Side-chain edits in a minibinder against a Pediococcus tetraphosphatase

The target was the asymmetrical bis(5'-nucleosyl)-tetraphosphatase of Pediococcus.

Target sequence: MALELDGGAVVYQLRNNQPYYLLLESATSGFWGFPKGHVEDKESVIEAAQREIREETGIITKVNDNFFEVLSYQVGKNLKKVTLFSAEVPLDTTLRLQEAEISSAGWFDYITAREKLSYLNLKQALDKADHFIASIKPSV

Starting binder sequence: MIRFTRRLAPEDLPAAKEELLALVRAQYRENGGYVSFNVFLEIEVNGTPFMFFLTHFGGEEPLTPEDFEALLEDIRDFFRPDLERVTK

Backbone model:
Amino acid sequence: MALELDGGAVVYQLRNNQPYYLLLESATSGFWGFPKGHVEDKESVIEAAQREIREETGIITKVNDNFFEVLSYQVGKNLKKVTLFSAEVPLDTTLRLQEAEISSAGWFDYITAREKLSYLNLKQALDKADHFIASIKPSV
Amino acid sequence: MIRFTRRLAPEDLPAAKEELLALVRAQYRENGGYVSFNVFLEIEVNGTPFMFFLTHFGGEEPLTPEDFEALLEDIRDFFRPDLERVTK
């Protein structure tokens, strides 16, 4: 069974203790999603996630591996696995988009981000990350 | 679809993993070679929460027994590195 591995992350800022999520619009498809890409030779999935964030958005950050989700799906005899971590970044973070592949980017609250994500599995991935972030935020 | 949700101490993770694999094997057998599952594990280690989600979507064709065993090994190996990170 052939295997394709991607790594990426739900990147977010806390604005007044509320998460705002980074979404990217593909220049090719017009679909919105998270920063992610193929795991390269001799690279861990964490290293791939951090590299893809930097390459696509210019953000240099570590991912939080206390949270991850794997989306695994079978297409014929092929298996594709996408691992998404989380990464909190500062409010003053600026973007430098990989213009050949990314036509637009933005920071969106949960409701808006969920509406913008093109696919149900990405909406569900956001829901899981939002749940994790709520669990680690200071509460009242 | 199997929905497997557990909140665990770290020492209970190996048993929970074996329980999940048994459910997936039963699904494979009973559903003619099709599997799908949504897994959520929450483990707190010294006040630090770890949250692991795994969702598998089956294909249009059933898995052969050989491909199914390979999938089980991939699932098993996926959790092993995380066990080493969360235990001292």

All structures and binding effects described here were predicted by computation, and none was measured.

The first design carried M51→V in the binder's third strand, where methionine made backbone hydrogen bonds with target N66 and F68 and rested against target H131 and F132. The modelled interface deteriorated, and the starting sequence remained the current lead. Valine touched target F67 and F132 but lost H131 and the backbone bond to F68, while contacts shifted at both ends of the strand. A short, branched side chain probably could not match methionine's reach toward the target helix.

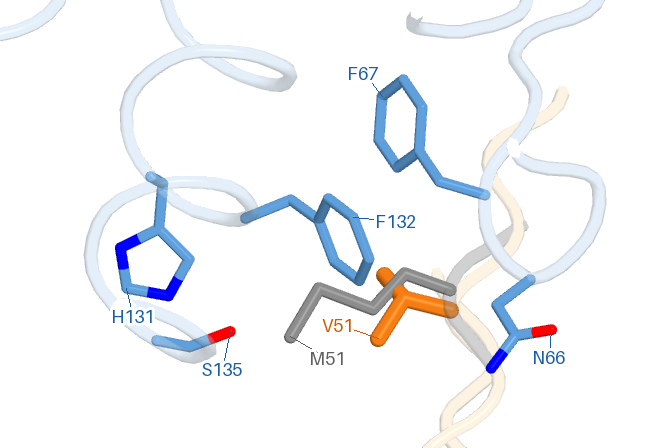
Binder M51→V near target N66, F67, H131 and F132, with the old side chain gray, the new one orange and target residues blue. Each close-up shows one of several predicted models, with close polar atoms joined by dashes; some don't hold up in repeat predictions, and the text doesn't count them.

Further along that strand, H56→T replaced a histidine that lay against target S72 and hydrogen-bonded to it. This edit made the modelled interface deteriorate. Threonine bonded to the backbone of S72 without the packing, and binder F57 and L63 lost their contacts with target Q74. The ring may have helped to seat this end of the strand.

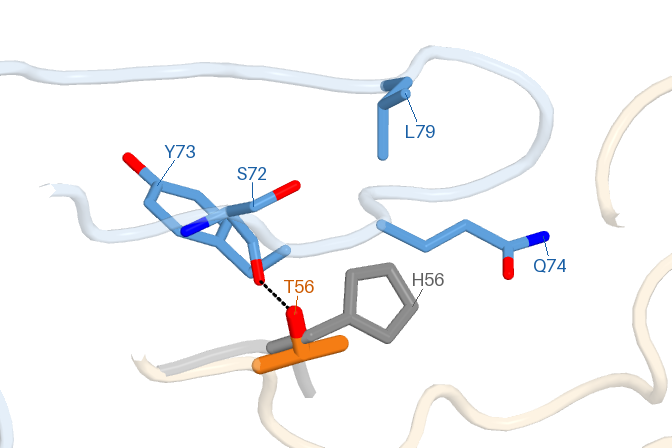
Binder H56→T beside target S72, Y73, Q74 and L79.

H56→S put serine in place of the same histidine, the partner of target S72. The deterioration was large, and no bound arrangement could be modelled with confidence. Taken with the threonine result, this suggested that a small hydroxyl side chain could not supply histidine's combination of bulk and hydrogen bonding.

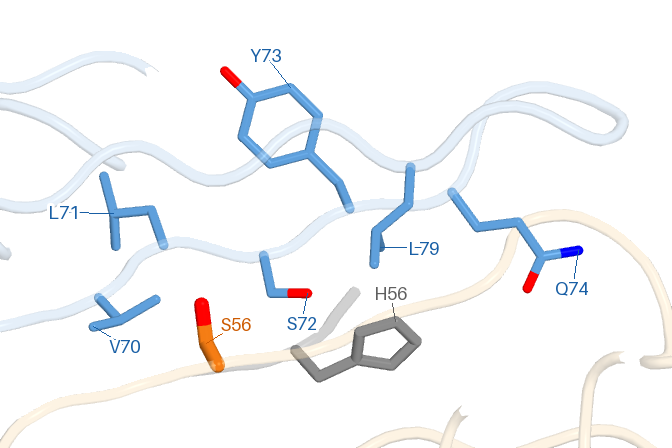
Binder H56→S laid onto the earlier design's pose, with target V70, S72, Y73 and Q74.

The edit F57→R changed a residue that contacted target Y73 and paired through its backbone with target S72 and Q74. The modelled interface deteriorated sharply, leaving the binder's placement uncertain. A flexible, charged side chain was presumably a poor substitute for a nonpolar ring beside the tyrosine.

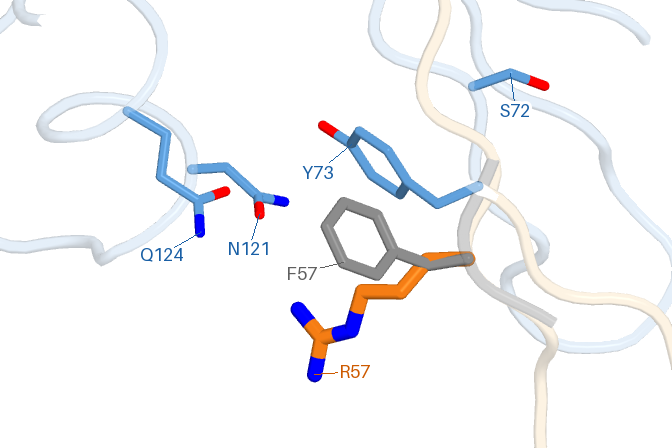
Binder F57→R among target S72, Y73, N121 and Q124.

In the middle of the strand, T55→G removed the side chain of a residue whose backbone bonded to target V70 and S72. A large deterioration followed, with no dependable model of the complex. Glycine can form the same backbone bonds, so the likely cost was the loss of threonine's preference for an extended strand.

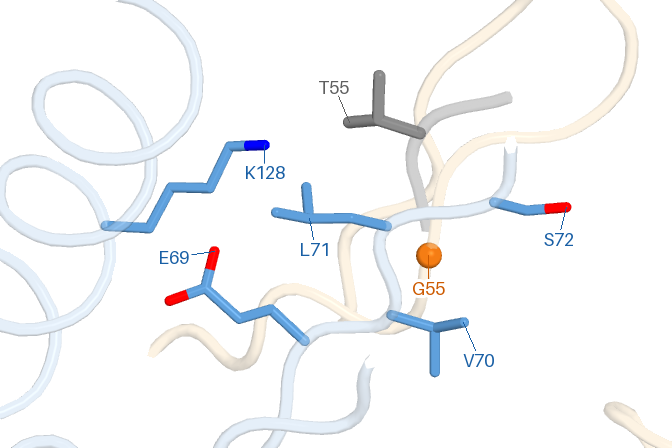
Binder T55→G superimposed on the earlier design's pose, near target E69, V70, S72 and K128.

In the binder's second helix, F78→L replaced a ring that leaned on target F68 and V70. The modelled interface was essentially unchanged in quality, and the edit was not kept. Leucine retained the F68 contact but not V70, and binder F57 lost its backbone bond to target Q74. A smaller hydrophobic residue seemed sufficient here.

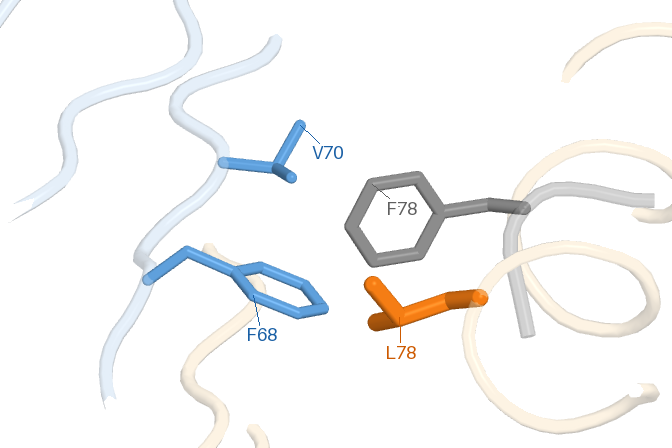
Binder F78→L facing target F68 and V70.

K88→R altered the binder's C-terminal residue, which had no persistent contact with the target. The modelled interface improved, and this design became the current lead. Arginine found no stable partner either, and binder F78 lost its contact with target V70, so the contacts did not explain the gain.

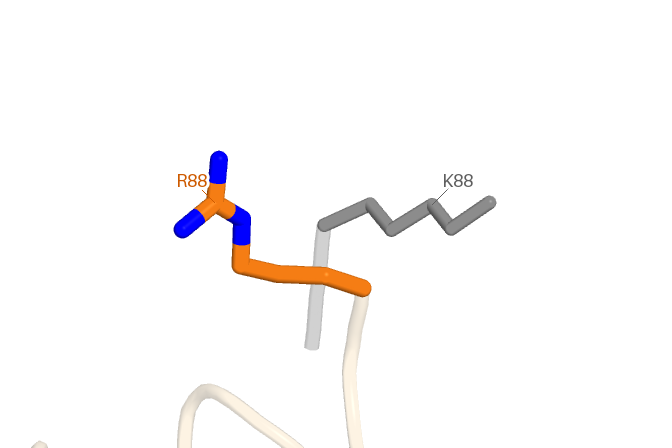
Binder K88→R, with no target residue near enough to be drawn.

With R88 in place, L63→R changed a loop leucine that sat against target Q74. The modelled interface deteriorated markedly. Arginine kept that contact and added a hydrogen bond to Q74, and the second helix gained some packing, but a salt bridge between binder D74 and target K81 disappeared. The new bond apparently did not compensate for the loss of a nonpolar side chain.

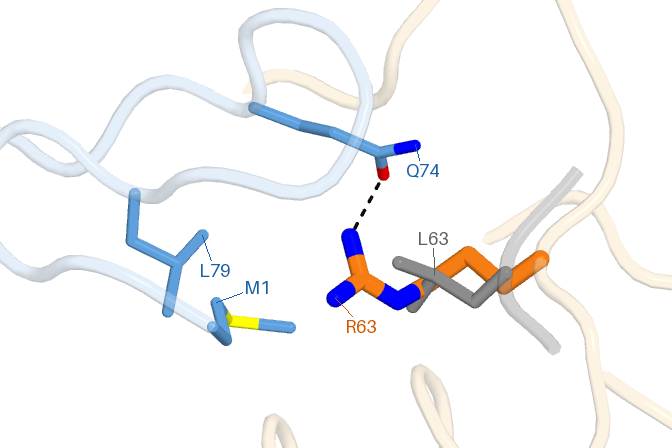
Binder L63→R near target M1, Q74 and L79.

L63→Q exchanged the same leucine beside target Q74 for a neutral amide. Here too the deterioration was large, although glutamine both touched and hydrogen-bonded to Q74 and nothing was lost elsewhere. Neither charge nor the broken salt bridge could therefore account for both results. Leucine's hydrophobicity may instead have helped to organize the binder's loop.

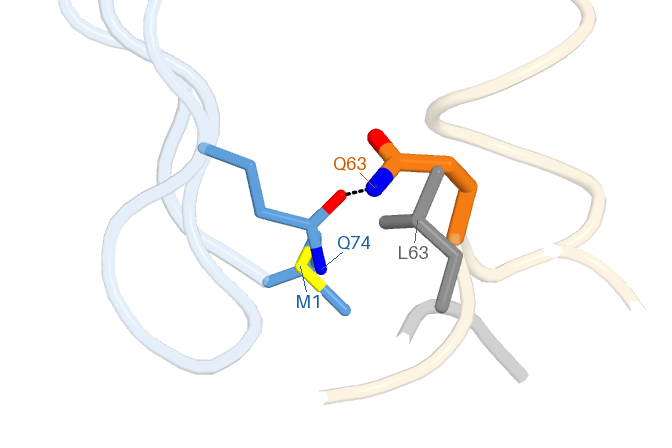
Binder L63→Q with target M1 and Q74.

Back in the third strand, F52→I replaced a phenylalanine in contact with target F68. Relative to the current lead, the modelled interface deteriorated. Isoleucine still met F68, and binder H56 and D82 even gained contacts, so the cause was not evident. An aromatic ring may simply have fitted the target's ring better.

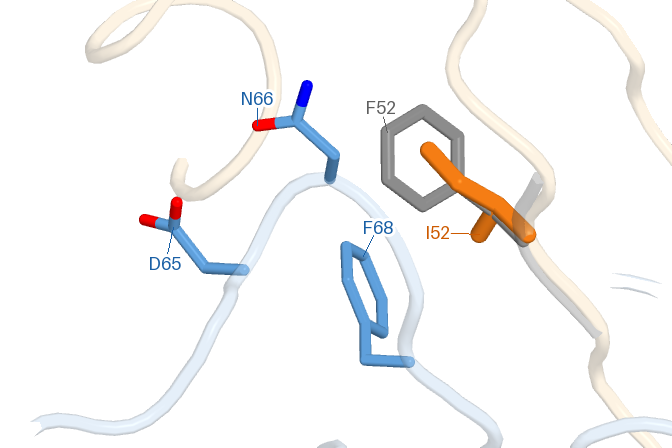
Binder F52→I alongside target D65, N66 and F68.

F50→D introduced an acid where phenylalanine had rested on target N66. The modelled interface deteriorated severely, and the binder could not be placed reliably. Lost packing, repulsion from nearby target D65 and aspartate's low strand propensity were all plausible causes.

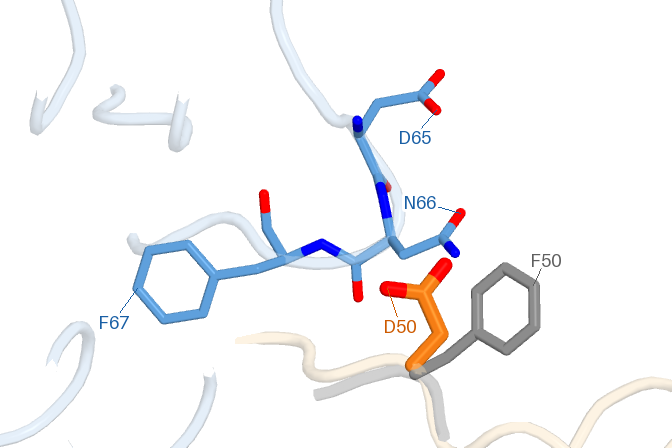
Binder F50→D laid onto the earlier design's pose, beside target D65, N66 and F67.

R85→L changed a helical arginine that had formed a salt bridge with target D65 in the starting design but had no lasting partner in the current lead. The modelled interface held level, and arginine was retained. Leucine likewise made no regular contact, while binder F52 gained one with target N66. In this background the position appeared to contribute little.

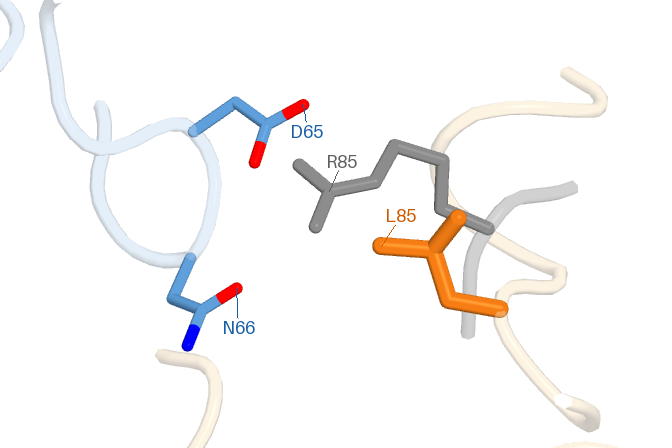
Binder R85→L near target D65 and N66.

F53→G removed a ring that touched target F67, E69 and K128, at a position whose backbone paired with target F68 and V70. The modelled interface improved greatly, and the edit joined K88→R in the current lead. Glycine preserved the backbone pairing, and the binder's second strand now reached the target, with N38 hydrogen-bonding to target Q124 and K128 and the V39 backbone to K128. Binder F57 and L63 lost their packing against target Y73 and Q74, respectively. Despite its own contacts, the bulky ring had probably held the binder's sheet away from the target helix.

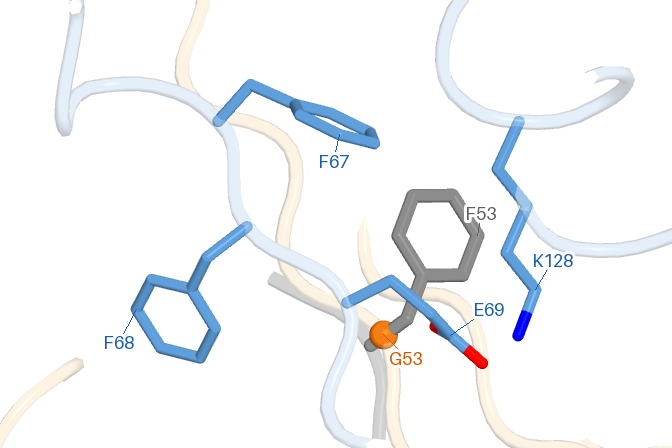
Binder F53→G opposite target F67, F68, E69 and K128.

P81→R replaced a proline in the second helix that made no consistent contact with the target. An improvement in the modelled interface made this design the current lead. The new arginine lay against target F68, and binder R88 formed a salt bridge with target D65. Its long side chain may have helped to cover the aromatic ring, and removing proline may also have regularized the helix.

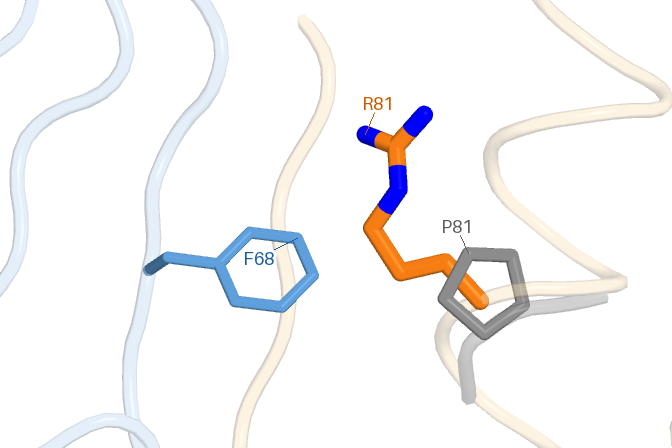
Binder P81→R next to target F68.

In the same helix, D74→I replaced an aspartate that packed against target K81 and formed a salt bridge with it. The modelled interface neither improved nor deteriorated appreciably, so the current lead stood. Isoleucine touched target L79 instead, suggesting a roughly even trade of a charge pair for a hydrophobic contact.

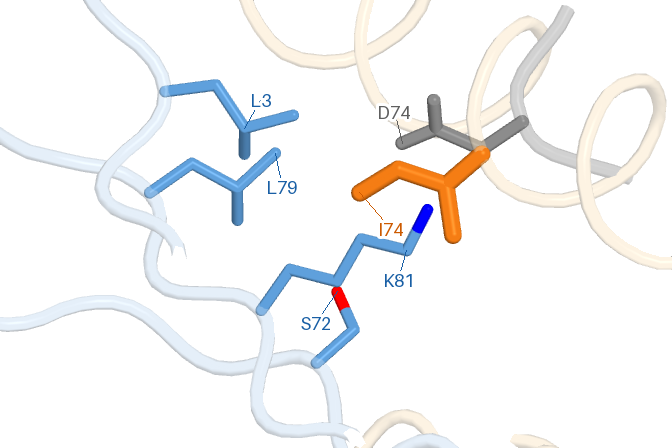
Binder D74→I among target L3, S72, L79 and K81.

D67→Q altered a helical aspartate that touched target M1. The modelled interface remained comparable, and the edit was not carried forward. Glutamine gave up M1 for a hydrogen bond to the backbone of target K77, apparently an interaction of similar worth.

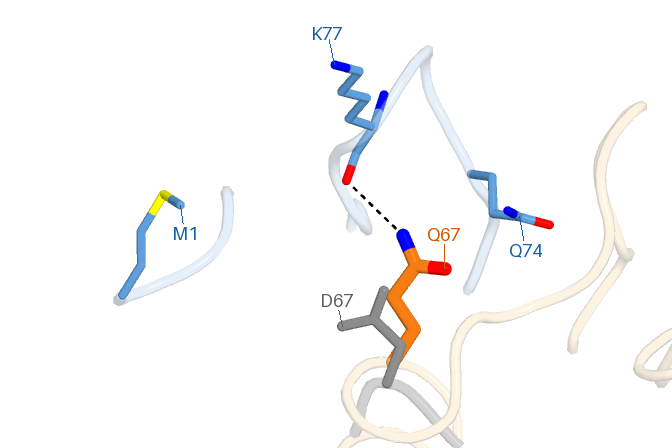
Binder D67→Q near target M1, Q74 and K77.

The best design overall carried F53→G + P81→R + K88→R, and its modelled interface was confidently predicted and greatly improved over the start.

Final binder sequence: MIRFTRRLAPEDLPAAKEELLALVRAQYRENGGYVSFNVFLEIEVNGTPFMFGLTHFGGEEPLTPEDFEALLEDIRDFFRRDLERVTR

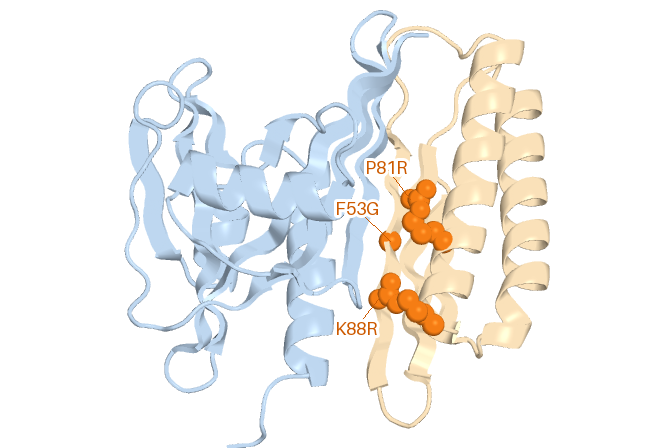
The whole final complex, with the target pale blue, the binder pale orange and the side chains that differ from the start as orange spheres.

The predictions favored a binder whose third strand paired, through the backbones of residues 51, 53, 55 and 57, with the target segment from N66 to S72. Along that binder strand they preferred phenylalanine at 50 and 52 against target N66 and F68, a long methionine at 51 reaching target H131 and F132, and a strand-forming threonine at 55. They also preferred histidine at 56 against target S72, and phenylalanine at 57, which finally lay against target L120 and N121. Position 53 fared much better as glycine, which seemed to let the second strand engage target Q124, K128 and H131.

Outside the sheet, the predictions favored leucine at binder position 63 and arginine at 81 and 88, facing target F68 and D65 respectively. Either hydrophobic residue tested at 78 served against target F68, and binder positions 67, 74 and 85 tolerated the substitutions tried. The changes to avoid, on this computed evidence, were charge at 50 or 57, polar residues at 63, β-branched replacements at 51 or 52, small hydroxyl side chains at 56, glycine at 55 and a bulky ring at 53.